Interviewer: The target is an RGS domain-containing protein from Rhizophagus clarus, possibly just one domain of it: MTSSSSVSFPVLVEVVQKYNTEGLIKFLRNEETLKEIHFNKTFFKRLYDEEIMGHLFLKLTRQEFREFRMKIRPALELEEFVENLSMYNNYEQVFLH

The starting binder is a nanobody, numbered sequentially rather than by an antibody scheme: QVQLQESGGGLVQAGGSLRLSCAASGSINKFDVMGWYRQAPGKEREFVAAIGGFDVTVYADSVKGRFTISRDNAKNTVYLQMNSLKPEDTAVYYCAVIRFSRRIKTYWGQGTQVTVSS

A model of the two together, with the target as the first chain:
């Protein structure tokens, strides 16, 4: 647990939550830690067709990613990425109360 | 590595304006979030404003409508236009770059003092 990340994490989450679908897709394609997931065009098409924007994306789990035709391992890795973004914000709230 | 240099701080009367600049050197990803935090004496560092990819902006409630953040991607420079300054805006203002990774990485500037006299 690092206290220096606690002041930055809520800002980062709020920025991602404001991305529209195009911005979200470009963010995911640029994210270095997700390069090995090998997003396919079906996954991105689904995000576009369902108008998944940043705030909704951060609520998705492995089940939704599997429904987007992701294999089990990439879906778990993407879920972990989303949970890490959310966990720092929730962790700070829990431990500060 | 990213290095940050703030400028533009100073002494100003309440109601006045200042424009802060922060030049970033090193590798900057266009999806890095750039922003400003401030720390007043005896208080914790608090968020002020940030700008992310596609010029998405976020502001603390205490500065909305008075402060405007902007970025010049060609110069890797972020700006904070501060209008209608109040004595409670007095603080050291720190530029920050927040980078996505498996761990969040935040790069901090050295800070620039803003003093608003009543």
């Amino acid at each position: 647990m690092t206290s220096s990340s606690s002041v930055s994490f809520p800002v980062l989450v709020e920025v991602v939550q404001k991305y529209n679908t195009e911005g979200l897709i470009k963010f995911l394609r640029n994210e270095e830690t997700l390069k090995e997931i090998h997003f396919n065009k079906t996954f991105f098409k689904r995000l576009y067709d369902e108008e998944i924007m940043g705030h909704l994306f951060l609520k998705l789990t492995r089940q939704e990613f599997r429904e987007f035709r992701m294999k089990i391992r990439p879906a778990l890795e993407l879920e972990e990425f989303v949970e890490n973004l959310s966990m720092y914000n929730n962790y700070e709230q829990v431990f500060l109360h | 590595q990213v290095q940050l240099q703030e400028s533009g701080g100073g002494l100003v009367q309440a109601g006045g304006s200042l424009r802060l600049s922060c030049a970033a050197s090193g590798s900057i990803n266009k999806f890095d979030v750039m922003g400003w935090y401030r720390q007043a004496p005896g208080k914790e560092r608090e968020f002020v404003a940030a700008i992310g990819g596609f010029d998405v902006t976020v502001y603390a409630d205490s500065v909305k409508g008075r402060f405007t953040i902007s970025r010049d991607n060609a110069k890797n420079t972020v700006y904070l236009q501060m209008n209608s300054l109040k004595p409670e805006d007095t603080a050291v203002y720190y530029c920050a770059v927040i980078r996505f990774s498996r761990r969040i990485k935040t790069y901090w500037g050295q800070g620039t003092q803003v003093t608003v006299s009543s």

Where do they meet?

Designer: The nanobody covers a largely helical surface running from the target's Val7 to Asn30, with CDR3 also reaching Phe81 and Leu85. All structures and binding effects here are computational judgments from a model of the interface, not measurements. Each variant is compared with the best design so far, the reference.

Interviewer: Take F31L in CDR1. The binder's Phe31 lies against the target's Lys26, Phe27 and Asn30.

Designer: It ranks about level, so the reference stays. Leucine keeps only Asn30, and the binder's Thr106 stops packing against the target's Ser8. The ring's extra reach seems dispensable.

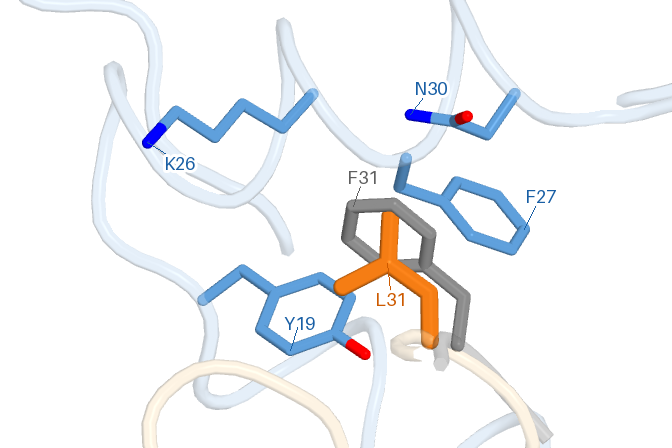
F31L near the target's Lys26, Phe27 and Asn30, with the old side chain gray, the new one orange and target residues blue. Throughout, dashed lines are the polar contacts of just the one model drawn; the text goes by what most predictions agree on, which may be fewer bonds.

Interviewer: What about G52F/I104F? Gly52 in CDR2 grazes the target's Val15 and Tyr19, while Ile104 in CDR3 meets its Phe9 and Leu12.

Designer: The pair is predicted to bind worse and is dropped. No reliable binding arrangement emerges. Either ring might crowd the interface, but their effects can't be separated.

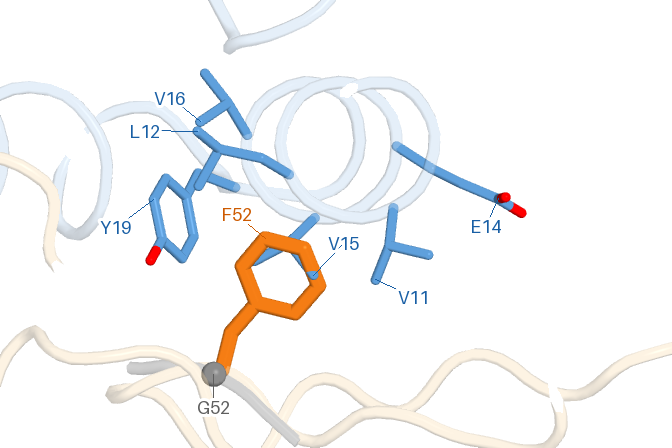
G52F laid onto the earlier design's pose, near the target's Val15 and Tyr19.

Interviewer: And F54D/I104V? Phe54 in CDR2 rests against the target's Gly23 and Lys26, and Ile104 against its Phe9 and Leu12.

Designer: This ranks better and becomes the reference. Asp54 stays beside Gly23 and forms a salt bridge with Lys26, while Val104 only brushes the target's Ser8, Leu12 and Asn90. The binder's Phe31 gains the target's Tyr19, and Phe100 gains its Asn84. Charge pairing is a plausible explanation, though neither mutation is tested alone.

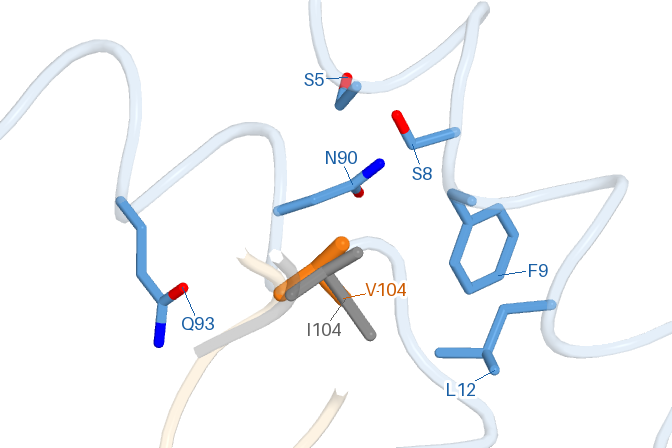
I104V near the target's Ser8, Phe9, Leu12 and Asn90.

Interviewer: How does R103N fare? Arg103 in CDR3 has no consistent partner on the target.

Designer: The ranking hardly moves, and arginine stays. Asparagine finds no partner either, so the positive charge probably contributes little.

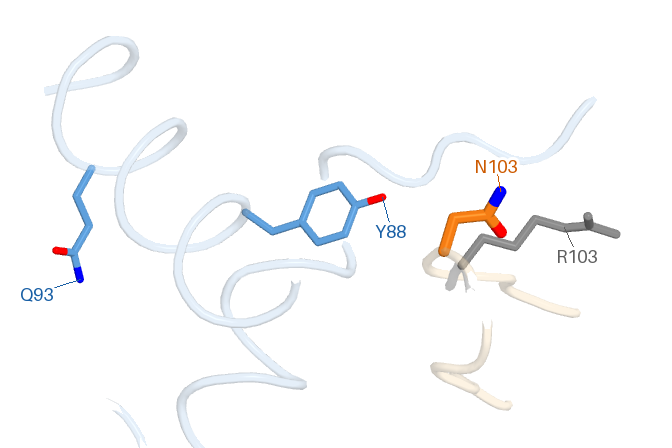
R103N with the target's Tyr88 and Gln93.

Interviewer: Consider T57R in CDR2, where the backbone of Thr57 hydrogen-bonds to the target's Lys18.

Designer: Predicted binding is essentially unchanged, so it isn't kept. Arg57 makes only glancing contact with Lys18, while the binder's Val104 picks up the target's Tyr88. Losing that hydrogen bond apparently costs little overall.

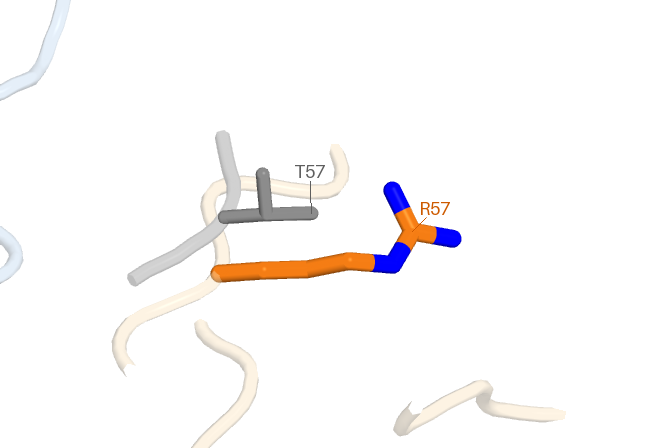
T57R, with no target residue close enough to be drawn.

Interviewer: What happens with G53K/F100H? The backbone of Gly53 in CDR2 hydrogen-bonds to the target's Tyr19. Phe100 in CDR3 nestles among its Leu12, Phe81, Asn84 and Leu85.

Designer: They are predicted to destabilize the complex severely, and both are discarded. The model can't place this binder with confidence. Lysine may crowd the glycine's spot, and the more polar histidine may suit a greasy patch poorly; either could be responsible.

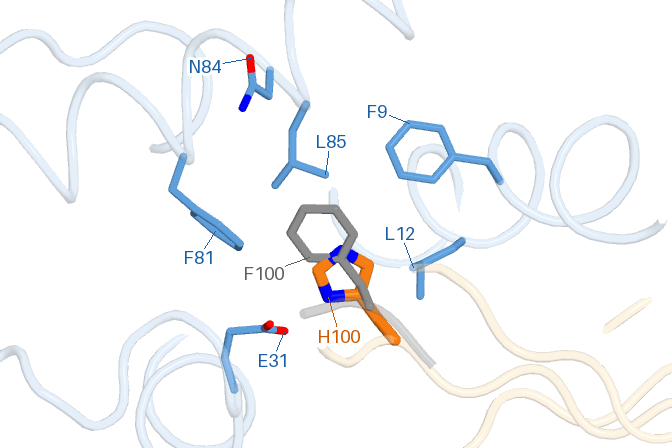
F100H among the target's Leu12, Phe81, Asn84 and Leu85.

Interviewer: And F31V? The binder's Phe31 now touches the target's Tyr19, Lys26, Phe27 and Asn30.

Designer: It ranks about the same, leaving the reference in place. Valine retains Phe27 and Asn30. As with leucine, a smaller hydrophobic side chain seems sufficient.

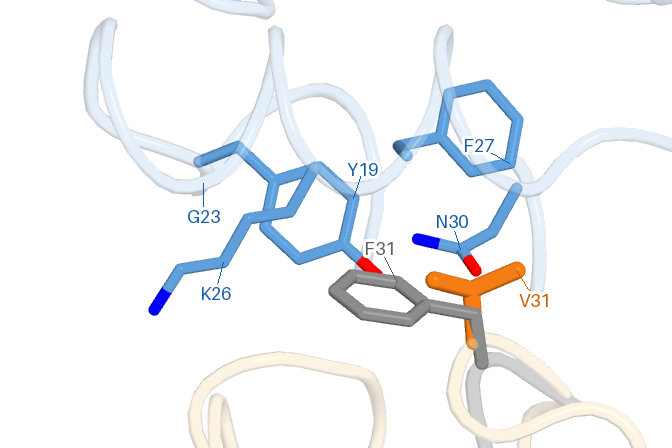
F31V near the target's Tyr19, Lys26, Phe27 and Asn30.

Interviewer: Take V58W/R103H. Val58 in CDR2 sits against the target's Glu14, Val15 and Lys18, while Arg103 has no steady contact.

Designer: That ranks far worse and is set aside, with no dependable pose to inspect. Since position 103 tolerates asparagine, I suspect the bulky tryptophan against the target's helix, but it isn't isolated.

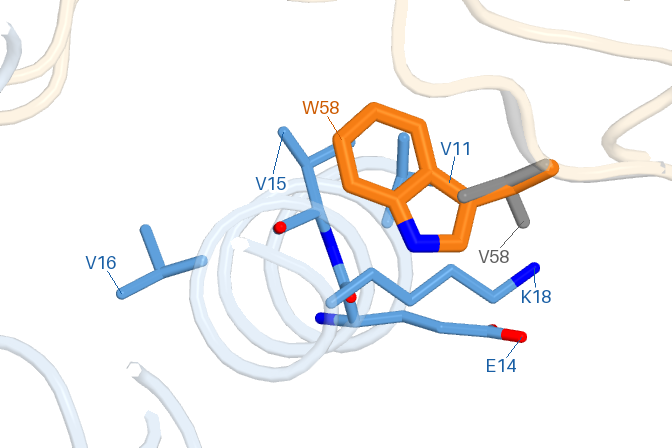
V58W laid onto the earlier design's pose, near the target's Glu14, Val15 and Lys18.

Interviewer: What does R103V do to that same unengaged arginine position?

Designer: It makes no appreciable difference to the ranking and isn't adopted. Valine also stays clear of the target, which likely explains why its hydrophobicity adds nothing.

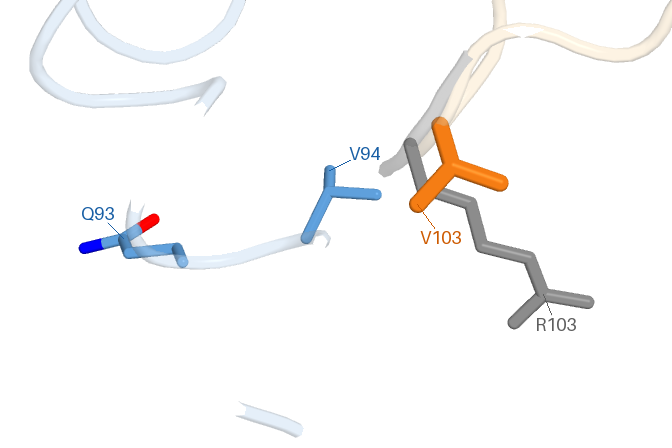
R103V with the target's Gln93 and Val94.

Interviewer: How about V56T in CDR2? Val56 contacts the target's Val15, Lys18 and Tyr19.

Designer: It is predicted to diminish binding, so valine stays. Threonine loses Val15. The backbone hydrogen bonds from the binder's Gly53 and Thr57 also go, as does Phe100's contact with the target's Asn84. Threonine is nearly valine's shape, with a hydroxyl replacing a methyl, so nonpolar packing here probably helps seat the loop.

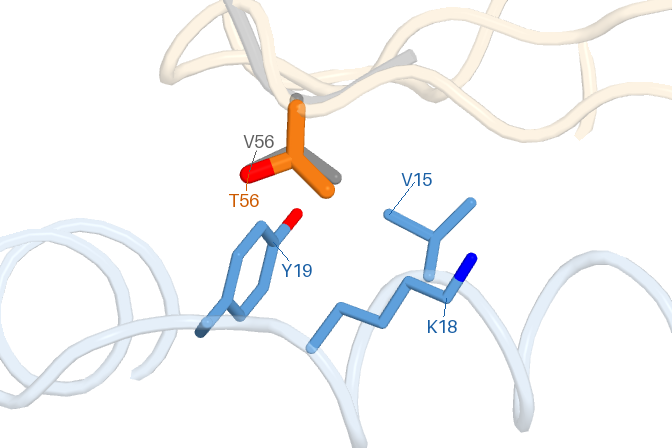
V56T beside the target's Val15, Lys18 and Tyr19.

Interviewer: And N29V/R103D? Asn29 in CDR1 just skims the target's Asn30, and Arg103 holds on to nothing.

Designer: The variant ranks level with the reference, and neither mutation is carried forward. Val29 has no lasting contact, and Asp103 lightly touches the target's Tyr88. Both positions look peripheral, even with a charge reversed.

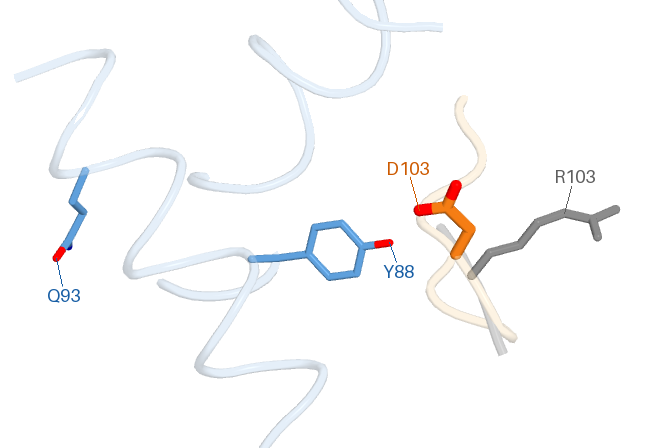
R103D with the target's Tyr88 and Gln93.

Interviewer: Consider F31N, replacing the ring that meets the target's Tyr19, Lys26, Phe27 and Asn30.

Designer: This is predicted to boost binding, giving a new reference. Asn31 keeps Phe27 and Asn30 and hydrogen-bonds to the backbone of Phe27. The binder's Lys30 also gains contact with the target's Asn30. Leucine and valine bring no gain here, so the amide's hydrogen bond probably matters more than the reduction in size.

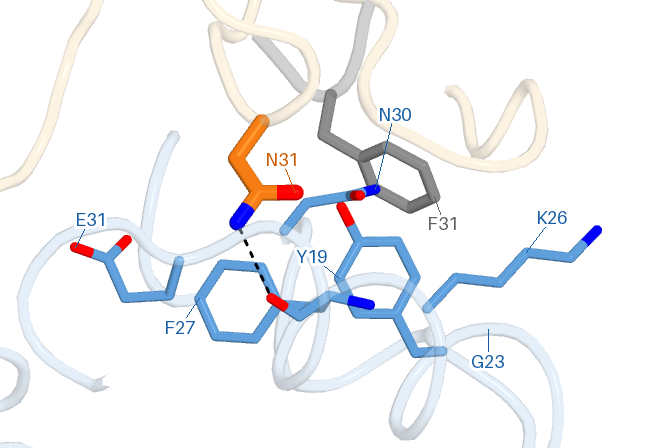
F31N near the target's Phe27, Asn30 and Glu31.

Interviewer: What about A50L? Ala50 in CDR2 only just reaches the target's Val11.

Designer: The variant is predicted to bind much worse and is rejected. Leucine packs against Val11 and Val15, and the binder's Thr106 gains a backbone hydrogen bond to the target's Glu92, but Ile98 in CDR3 loses Val11. The larger side chain may displace existing packing, so added contacts needn't mean a better fit.

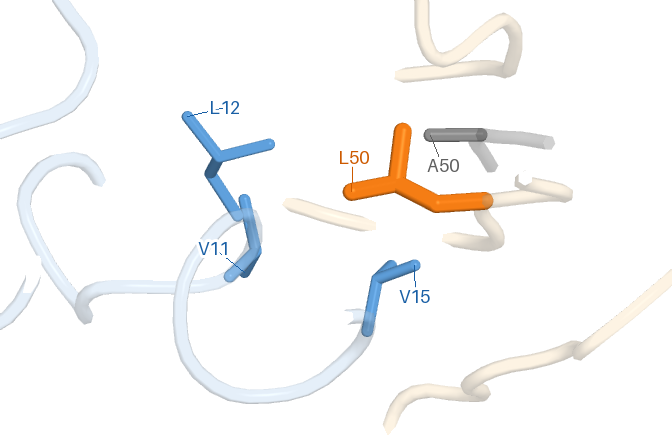
A50L beside the target's Val11, Leu12 and Val15.

Interviewer: And G53Y/V104I? Gly53 has its backbone bond to the target's Tyr19, and Val104 now lies against its Leu12 and Tyr88.

Designer: Together they rank far worse, so the reference holds. Tyr53 meets the target's Lys26 but loses the Tyr19 bond. Ile104 adds Phe9, and the binder's Asn31 hydrogen-bonds to the target's Glu31. Isoleucine is the starting residue at 104, which makes tyrosine the likelier cause, though that is an inference.

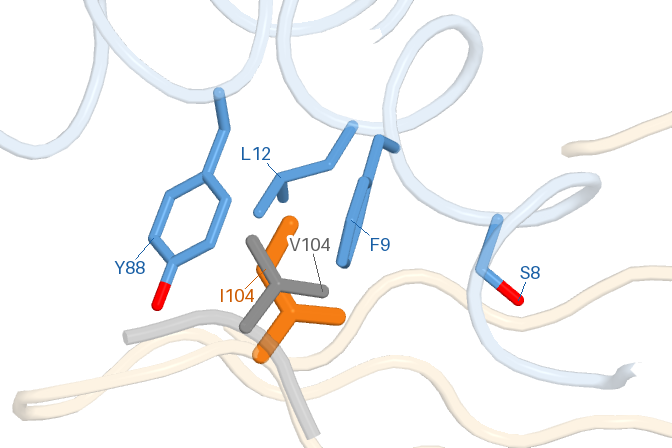
V104I near the target's Phe9, Leu12 and Tyr88.

Interviewer: Take T57E, at the threonine whose backbone bonds to the target's Lys18.

Designer: The ranking is much the same, and threonine remains. Glu57 merely grazes Lys18, with no salt bridge, while the binder's Thr106 regains the target's Ser8. Neither charge helps here, perhaps because the side chain points away from the target.

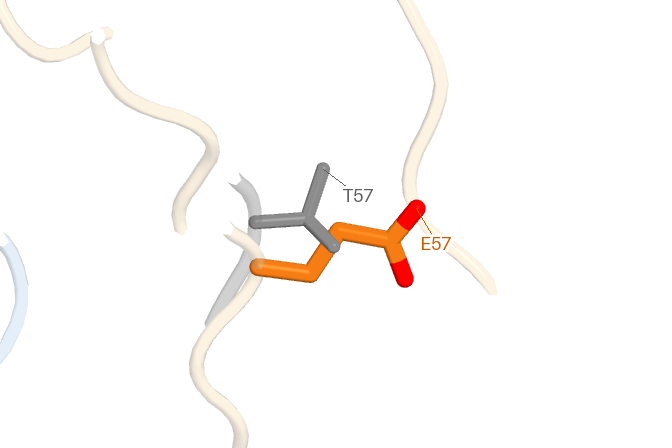
T57E, with no target residue near enough to be drawn.

Interviewer: How does T106Y fare? In the reference, Thr106 in CDR3 has no persistent contact with the target.

Designer: It is predicted to stabilize the complex and takes over as the reference. Tyr106 hydrogen-bonds to the backbone of the target's Val7 and lies against its Tyr91 and Gln93. The binder's Phe47 and Val58 gain the target's Phe9, and Asn31 bonds to its Glu31, although Asp54 loses Gly23. Tyrosine seems to span a gap that threonine can't, offering both a ring and a hydroxyl.

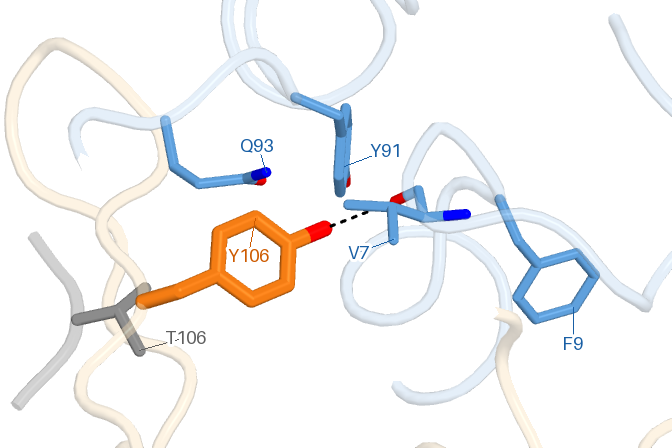
T106Y among the target's Val7, Phe9, Tyr91 and Gln93.

Interviewer: And T57E on this reference, where Thr57 still makes its backbone bond to the target's Lys18?

Designer: Again it ranks about even and is left out. Glutamate only brushes Lys18, suggesting that a nearby opposite charge is no use without suitable geometry.

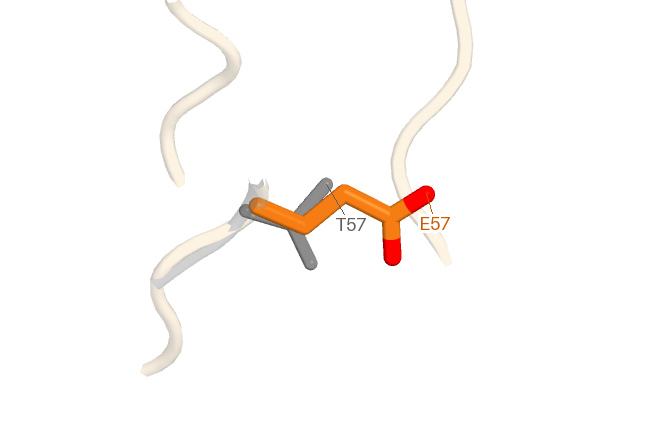
T57E in the Tyr106 background, with no target residue close enough to be drawn.

Interviewer: What of G53N, at the glycine whose backbone bonds to the target's Tyr19?

Designer: It ranks worse, so glycine stays. Asn53 preserves that bond and adds packing against Tyr19, but the binder's Asn31 loses its bond to the target's Glu31. The local contacts don't explain the decline well. Every variant replacing Gly53 fares worse, so the loop may need glycine's small size or backbone freedom.

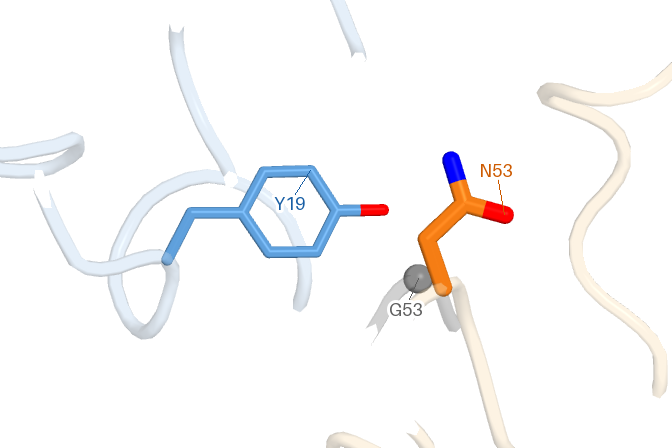
G53N beside the target's Tyr19.

Interviewer: Which design comes out best overall?

Designer: The one carrying F31N/F54D/I104V/T106Y, which ranks far better than the start and has a confidently predicted interface: QVQLQESGGGLVQAGGSLRLSCAASGSINKNDVMGWYRQAPGKEREFVAAIGGDDVTVYADSVKGRFTISRDNAKNTVYLQMNSLKPEDTAVYYCAVIRFSRRVKYYWGQGTQVTVSS

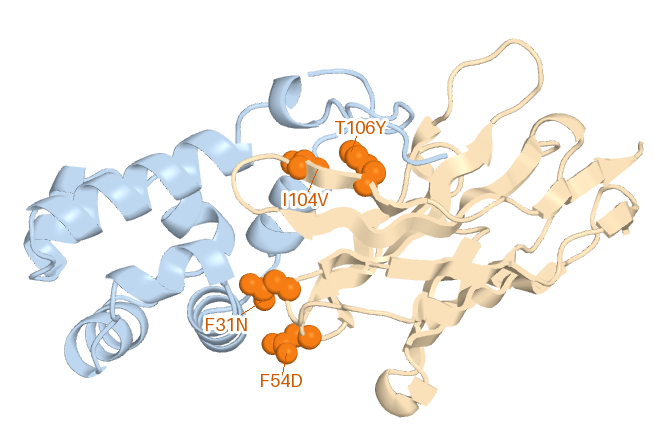
The final complex, with the target pale blue, the binder pale orange and side chains that differ from the start as orange spheres.

Interviewer: So what does this target want from a binder?

Designer: The predictions favor a snug hydrophobic center. The binder's Val33, Val56, Val58 and Ile98 cover the target's helix from Val11 to Lys18, and Phe100 meets its Leu12, Phe81 and Leu85. The framework's Tyr37, Arg45 and Phe47 hold the target's N-terminal stretch, partly through backbone bonds. Of these positions, only 56 is tested alone, and it prefers valine to threonine.

Around that center, the predictions favor well-placed polar groups: asparagine at binder position 31 for the backbone of the target's Phe27, and tyrosine at 106 for its Val7 backbone and Tyr91. Aspartate at 54, facing the target's Lys26, is favored together with valine at 104.

They argue against enlarging Ala50 or Gly53, or making Val56 polar. Rings at 52, 58 or 104 and histidine at 100 are also suspect, though seen only in paired mutations. Changes at 57 and 103 offer little predicted gain.